# Side-chain swaps in a minibinder against glucosamine-6-phosphate deaminase

The surface this binder covers on bacterial glucosamine-6-phosphate deaminase is a patchwork of helices and loops. It offers proline, histidine and tyrosine rings to pack against, exposed backbone for hydrogen bonds, and several charged side chains. The binder is a helical miniprotein of 90 residues. All structures and outcomes here are computed, with none measured in an assay.

Target sequence: MPISLNTRSRIKSLTLCADAEQASVYAAHKIADIIKDRQNAGKQAVLGLATGITPISIYKELVRLHKNESLSFQNVITFNLDEYYPICPNNDQSYTYFMHNYLFGQIDIAPQNIHIPHTDCSLEEVDDYCKDYEAKIRSYGGLDLQLLGIGRNGHIGFNEPGSRFDSITRLVELHELTRRDAETSFGSLDNVPRQAISVGIDTICQAKKILLVALGARKSEIIHKALNTSISEDLPASFLQNFPQVEYVLDSDAAALIEK

Starting binder: SLEELVREYLERIARRLEELEREAGGGGEARRAYRRLKRDLLDYALAEVFQRTNRTMEENEDGEISEEEFRRIAEEVMRKVERAVEEFRR

Computed backbone of the complex, before any changes:
Amino acid sequence: MPISLNTRSRIKSLTLCADAEQASVYAAHKIADIIKDRQNAGKQAVLGLATGITPISIYKELVRLHKNESLSFQNVITFNLDEYYPICPNNDQSYTYFMHNYLFGQIDIAPQNIHIPHTDCSLEEVDDYCKDYEAKIRSYGGLDLQLLGIGRNGHIGFNEPGSRFDSITRLVELHELTRRDAETSFGSLDNVPRQAISVGIDTICQAKKILLVALGARKSEIIHKALNTSISEDLPASFLQNFPQVEYVLDSDAAALIEK
Amino acid sequence: SLEELVREYLERIARRLEELEREAGGGGEARRAYRRLKRDLLDYALAEVFQRTNRTMEENEDGEISEEEFRRIAEEVMRKVERAVEEFRR
């Protein structure tokens, strides 16, 4: 059972869970509730989705809800935060492959409702492509929920330190720490792409609800900084402090530095 | 293994779409239009193959999919991809 904590440093919604599994189940059920609420209203649920290790257990629970508890994704429209540039979608390290492997291939979402940045476009095409991605999000009325992880350097999506808070979807350079964190998956640092297409901070913050999930002790320092330091472009997750629709979902290890 | 079959099939779809793009010829505008179509069709193919394979495995008593069953799914998806390209060319 997750426990909601109101801390002295905050005006933030913090949900503390005993461990990573409970936090993942909690997050998955928040997503499922939005899907069901939109279905009951006869509307589509527009979700911003993330990749990485953190969402795997969240998606596993969503798949379980689909298979065992009849959760339907037929009204769901998805927009992924990011994708490496360049990368082929069939590369098993692409976020496109990741999403089909861990979520989309195991649920009943309609293929035409899935949106993940395409990164096989040329540099001349990429700006127009990113504008189209933003326009498509707007055509559905914007995001009902944005799921976020957080990088050790404070990035959300691939909005690296130095990203402007008014940024929209664009091609970005990856930070050295971000590339090193991906090194094992790609086999070597040289194989890790140097760029990505990322949904911007402005676009993230326009979501009607934002769910930031952080798990494990290695996230404790950056979570503490993201909640407690002054808002700064040098720590992109700090921008979330301004937005009352943000909920932080943490396991006990990720929350270890919050209020001693 | 099934993962290897899926990966090999996805590589074949990607190569086939590249071949169709090269066969289209034309100027820069036509080539850009084919690249957009290629991206849409690859996304479609990925979703269809993963979803149909998983559905077939769930329906089978042993929870597995035969190479013949997979190949049938793969061929059907490929036919839809090629038909979509033909309609685009007109």
């Amino acid at each position: 059972m997750p426990i909601s904590l109101n801390t002295r440093s905050r005006i933030k919604s913090l949900t503390l869970c005993a461990d990573a599994e409970q936090a993942s189940v909690y997050a998955a059920h928040k997503i499922a509730d939005i899907i069901k609420d939109r279905q009951n209203a006869g509307k589509q649920a527009v979700l911003g989705l993330a990749t990485g290790i953190t969402p795997i257990s969240i998606y596993k629970e969503l798949v379980r809800l689909h298979k065992n508890e009849s959760l339907s994704f037929q009204n769901v429209i998805t927009f992924n935060l990011d994708e490496y540039y360049p990368i082929c979608p069939n590369n098993d390290q692409s976020y496109t492959y990741f999403m089909h492997n861990y979520l989309f291939g195991q649920i009943d979402i309609a293929p035409q409702n899935i949106h993940i940045p395409h990164t096989d476009c040329s540099l001349e095409e990429v700006d127009d492509y990113c504008k189209d991605y933003e326009a498509k999000i707007r055509s559905y009325g914007g995001l009902d929920l944005q799921l976020l992880g957080i990088g050790r350097n404070g990035h959300i999506g691939f909005n690296e330190p130095g990203s402007r808070f008014d940024s929209i979807t664009r091609l970005v350079e990856l930070h050295e720490l971000t590339r090193r964190d991906a090194e094992t998956s790609f086999g070597s640092l040289d194989n890790v792409p140097r760029q990505a297409i990322s949904v911007g901070i402005d676009t993230i913050c326009q979501a009607k609800k934002i769910l930031l999930v952080a798990l494990g002790a290695r996230k404790s320092e950056i979570i503490h900084k993201a909640l407690n330091t002054s808002i700064s472009e040098d720590l992109p997750a700090s921008f979330l402090q301004n937005f009352p629709q943000v909920e932080y979902v943490l396991d006990s290890d990720a929350a270890a530095l919050i209020e001693k | 293994s099934l993962e290897e079959l899926v990966r090999e099939y996805l590589e074949r779809i990607a190569r086939r779409l590249e071949e169709l793009e090269r066969e289209a010829g034309g100027g820069g505008e036509a080539r850009r239009a084919y690249r957009r179509l290629k991206r849409d069709l690859l996304d479609y193919a990925l979703a269809e193959v993963f979803q149909r394979t998983n559905r077939t495995m769930e329906e089978n008593e042993d929870g597995e999919i035969s190479e013949e069953e997979f190949r049938r799914i793969a061929e059907e998806v490929m036919r839809k991809v090629e038909r979509a390209v033909e309609e685009f060319r007109r």

The binder's second helix makes most of the initial contacts, while its first helix adds a salt bridge from Arg7 to target Asp92. Each step makes one swap in the parent sequence, meaning the best design so far, and is judged against it.

## Step 1: Phe50Tyr

Binder Phe50, in the second helix, rests against target Tyr97 and His100. Adding a hydroxyl to its ring leaves predicted binding about the same, so the parent sequence stays. Tyr50 still meets His100 but trades Tyr97 for target Gly105, and binder Leu10 picks up target Asn90. Either aromatic ring seems able to fill this space.

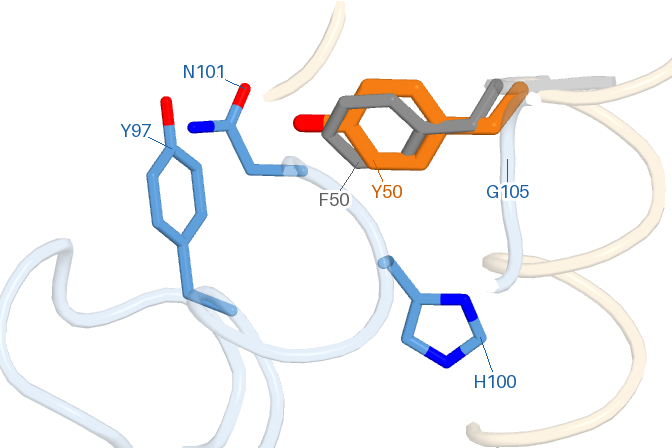
Phe50Tyr, with the old side chain in gray, the new one in orange, and target Tyr97, His100, Asn101 and Gly105 in blue. Only one of the repeated predictions is pictured each time, with dashes for its possible hydrogen bonds; only those that persist from model to model count as bonds in the text.

## Step 2: Arg39Tyr

Earlier in that helix, binder Arg39 lies against target His118. A tyrosine here is computed to be neutral and is not kept. Its ring touches target His118 and Cys121, while binder Arg35 gains packing with target Glu125. The flat ring probably stands in for arginine's flat guanidinium group without offering much more.

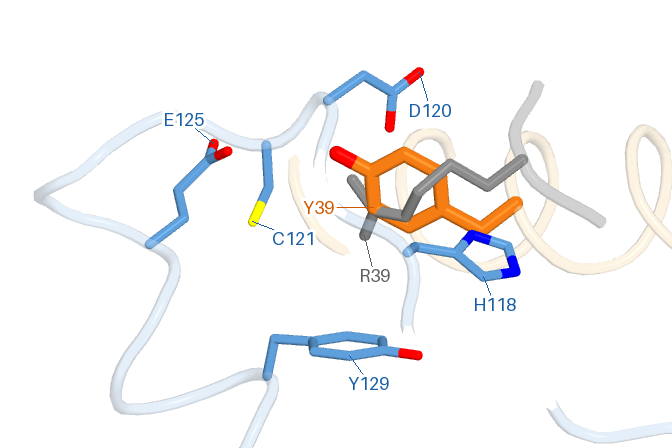
Arg39Tyr beside target His118, Asp120, Cys121, Glu125 and Tyr129.

## Step 3: Glu48Pro

Binder Glu48 sits within the second helix and only grazes target Pro111. With proline in its place, predicted binding is far weaker, and the swap is dropped. The variant has no reliable placement on the target, so there are no new contacts to read. Proline lacks the backbone NH needed for helical hydrogen bonding, and it likely distorts the helix that carries most of the interface.

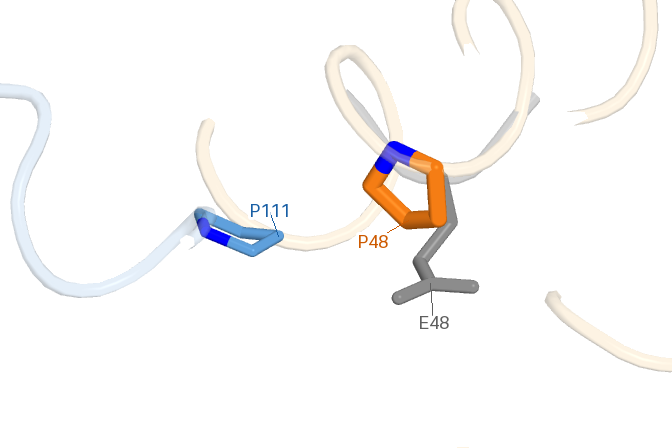
Glu48Pro near target Pro111.

## Step 4: Ser1Gly

Ser1, at the binder's N-terminus, has no lasting contact with the target. Glycine makes no real difference to predicted binding, so serine stays. Gly1 finds no partner either, as one might expect at a loose chain end. Binder Leu10 again meets target Asn90, and its appearance after unrelated swaps suggests small variations in the modelled pose.

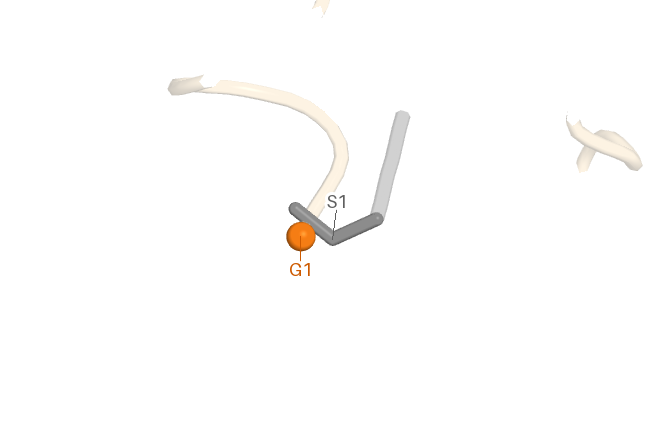
Ser1Gly, with no target residue close enough to draw.

## Step 5: Leu42Trp

Binder Leu42, in the second helix, leans on Pro89 in a target loop. Swapping it for tryptophan is predicted to boost binding, and Trp42 enters the parent sequence. The indole keeps the Pro89 contact, and binder Arg35 adds packing against target Glu125. Aromatic faces pair well with proline rings, so broader coverage of Pro89 is a plausible reason for the gain.

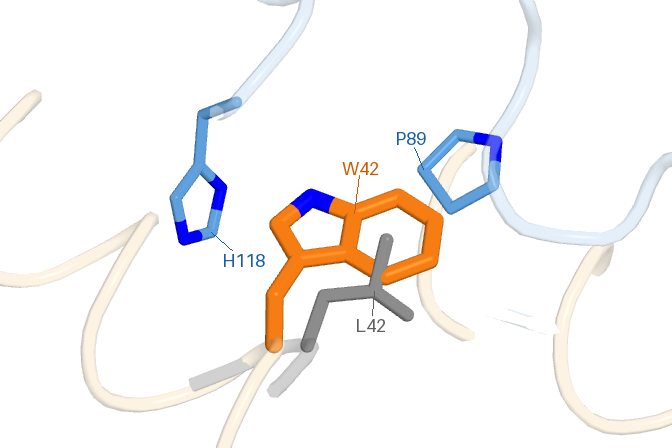
Leu42Trp next to target Pro89 and His118.

## Step 6: Ala47His

The methyl group of binder Ala47, also in the second helix, touches target Pro111. Histidine at this position is computed to be unfavorable, so alanine remains.

His47 reaches both target His100 and Pro111. Binder Leu10, Trp42 and Leu46 also gain contacts with target Tyr97, Asn90 and Thr96, respectively. However, binder Gln51 loses its hydrogen bond to the backbone of target Ile109, and binder Arg35 and Arg39 lose their packing with target Glu125 and Tyr129. The larger side chain may act as a wedge, shifting the helix away from interactions worth more than the new ones.

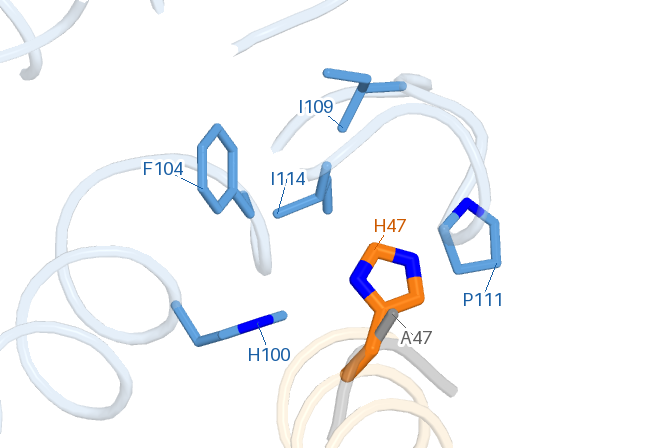
Ala47His among target His100, Phe104, Ile109, Pro111 and Ile114.

## Step 7: Val6Arg

In the binder's first helix, Val6 just brushes target Tyr97. Predicted binding is stronger with arginine, which is carried forward alongside Trp42. Arg6 has no consistent target partner. Elsewhere, binder Trp42 gains target Asn90, while binder Arg35 loses packing with target Glu125. These contacts do not clearly explain the gain, though arginine's greater helix propensity could contribute.

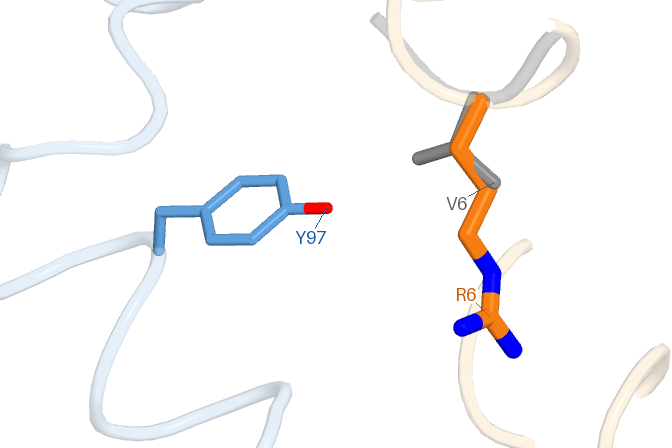
Val6Arg shown with target Tyr97.

## Step 8: Leu46Ile

Binder Leu46 presses against target His100 from the middle of the second helix. The swap to its isomer, isoleucine, is computed to be favorable and joins the parent sequence. Ile46 still contacts His100, and binder Arg7 now packs against its salt-bridge partner, target Asp92. Since size and hydrophobicity hardly change, the likely difference is shape: branching nearer the backbone may fit the histidine better.

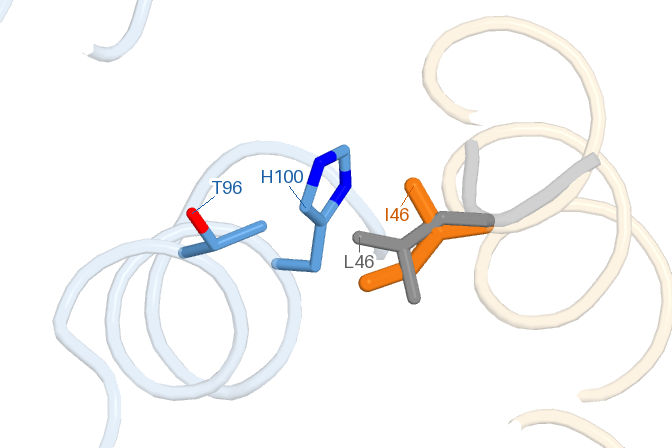
Leu46Ile beside target Thr96 and His100.

## Step 9: Asn54Thr

Toward the end of the second helix, binder Asn54 hydrogen-bonds to the backbone of target Gly105. Predicted binding holds level with threonine, and the parent sequence keeps asparagine. Thr54 makes a hydrogen bond to the same residue and also touches target Gln106. Preserving that backbone bond may be why the two small polar residues perform alike.

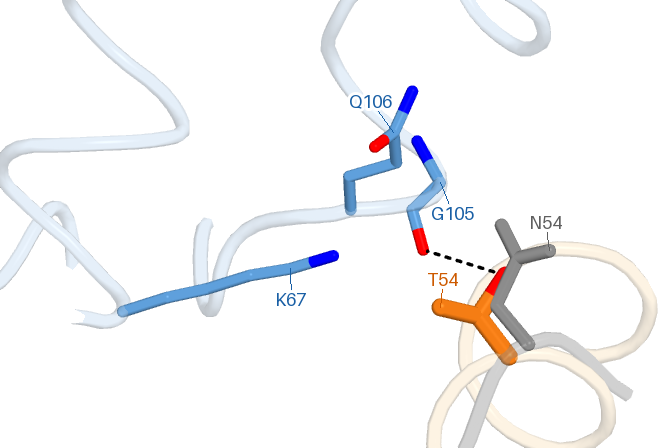
Asn54Thr near target Lys67, Gly105 and Gln106.

## Step 10: Glu3Asp

Binder Glu3, in the first helix, puts its negative charge near that of target Asp92. Shortening it to aspartate has little effect on predicted binding, so the swap is set aside. Asp3 loses the close approach to Asp92 and hydrogen-bonds to target Tyr97. That looks helpful, but a surface hydrogen bond competes with water and may bring little net gain.

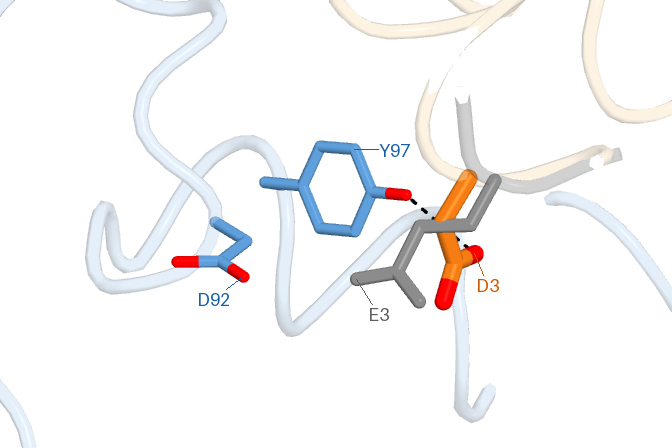
Glu3Asp with target Asp92 and Tyr97.

## Step 11: Trp42Phe

Binder Trp42 now covers target Pro89 and Asn90. The smaller phenylalanine is computed to be about equivalent, and tryptophan stays. Phe42 holds both contacts, while binder Asp43 gains packing with target His118. Taken with step 5, this suggests that the advantage over leucine comes from an aromatic face, with no special need for the indole.

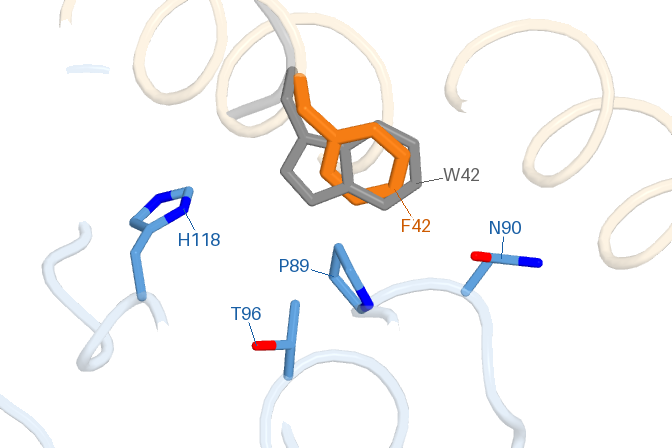
Trp42Phe among target Pro89, Asn90, Thr96 and His118.

## Step 12: Phe50Lys

In the current parent sequence, Phe50 nestles against target Tyr97, His100 and Asn101. Lysine is predicted to diminish binding sharply and is not adopted. The binder takes a different pose, in which Lys50 forms a salt bridge with target Asp92, hydrogen-bonds to the backbone of target Asn90, and lies against Asn90 and Tyr97. Losing the ring probably undermines the original arrangement, and the new polar contacts do not appear to compensate.

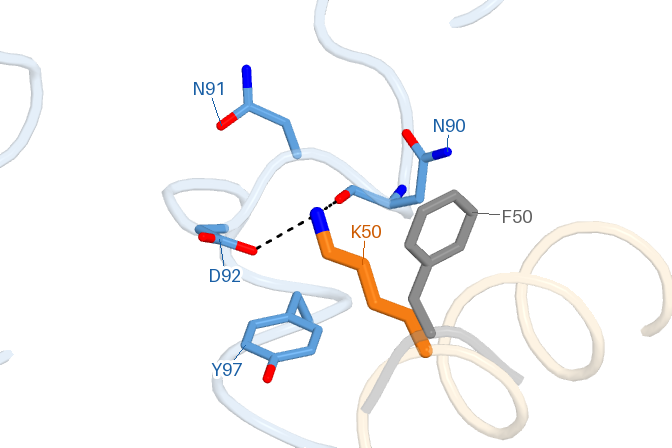
Phe50Lys, with the old binder laid onto the new pose, near target Asn90, Asn91, Asp92 and Tyr97.

## Step 13: Phe50Gln

Glutamine puts an uncharged polar side chain where binder Phe50 meets target Tyr97, His100 and Asn101. Predicted binding is much weaker, so phenylalanine remains. Gln50 contacts only target Gly105. Binder Arg36 and Asp40 gain salt bridges to target Asp132 and Lys136, and binder Arg35 packs against target Glu125, without rescuing the design. With tyrosine tolerated and both lysine and glutamine costly, the missing aromatic ring is a likelier cause than charge alone.

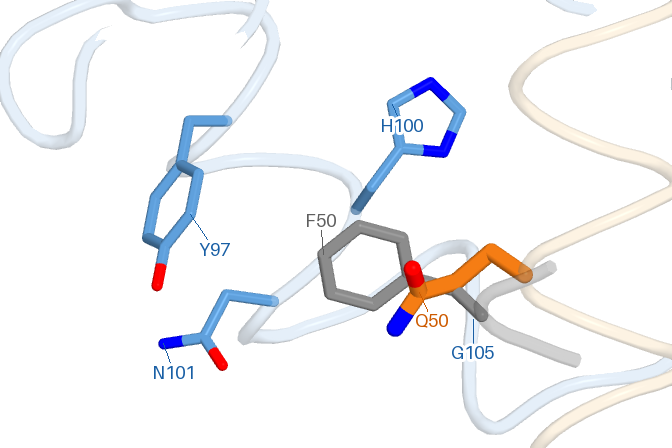
Phe50Gln beside target Tyr97, His100, Asn101 and Gly105.

## Step 14: Tyr9Leu

Binder Tyr9, in the first helix, makes no persistent contact with the target. Leucine leaves predicted binding essentially unchanged and is not carried forward. Leu9 also stays off the interface, although binder Arg7 loses its packing with target Asp92. That packing appeared in step 8, and losing it at no clear cost suggests it is not the main source of the gain there.

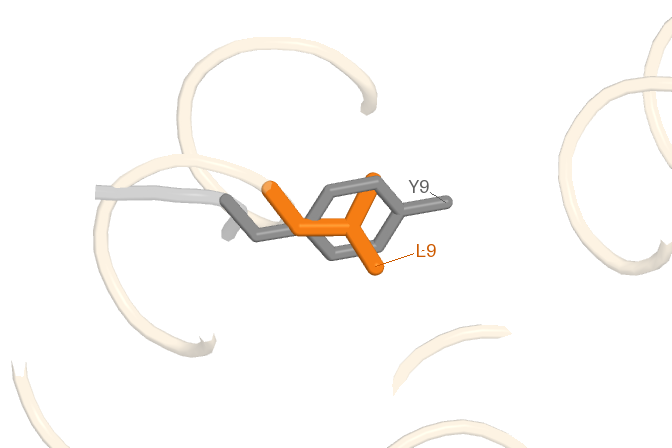
Tyr9Leu, with no target residue near enough to show.

## Step 15: Leu20Phe

Farther along the first helix, binder Leu20 has no regular target partner. Phenylalanine is predicted to boost binding and becomes part of the parent sequence. Phe20 does not engage the target itself, but binder Ala14 now touches target Asn90 and binder Arg35 packs against target Asp120. Binder Glu21 also comes near Asp120, a pairing of like charges. The larger ring may adjust how the binder's helices sit together, but the contacts alone do not establish a cause.

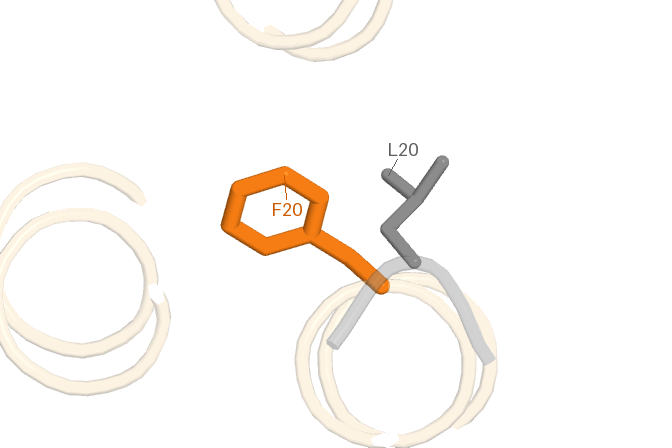
Leu20Phe, with no target residue within drawing range.

## The best design and what this target wants

The best design combines Val6Arg, Leu20Phe, Leu42Trp and Leu46Ile, and its predicted binding is far stronger than that of the starting binder.

Final binder: SLEELRREYLERIARRLEEFEREAGGGGEARRAYRRLKRDLWDYAIAEVFQRTNRTMEENEDGEISEEEFRRIAEEVMRKVERAVEEFRR

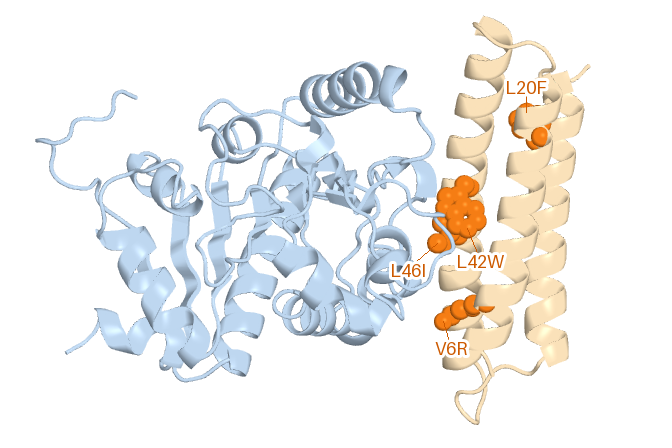
The whole final complex, with the target in pale blue, the binder in pale orange, and side chains that differ from the start as orange spheres.

The predictions favor a continuous second helix with a well-fitted nonpolar face. That means an aromatic ring at binder position 50, where phenylalanine meets target Tyr97, His100 and Asn101, and another at position 42 over target Pro89 and Asn90. Between them, isoleucine is preferred to leucine at 46 against target His100, and the small alanine to histidine at 47 against target Pro111.

Polar contacts flank this core. At one end, binder Gln51 hydrogen-bonds to the backbone of target Phe104, Ile107 and Ile109, and either asparagine or threonine at 54 does the same with target Gly105. At the other, binder Asp43 bonds to target His118, while binder Arg35, Lys38 and Arg39 face the acidic target residues Glu125 and Asp120. Binder Arg7 pairs with target Asp92. Most of these positions are not varied here, so their importance is inferred from the structure, and position 39 accepts tyrosine as well.

The predictions also favor Arg6 and Phe20 in the binder's first helix, apparently for indirect reasons. They disfavor proline within the main contact helix, added bulk at position 47, and a flexible polar or charged side chain in place of the ring at position 50.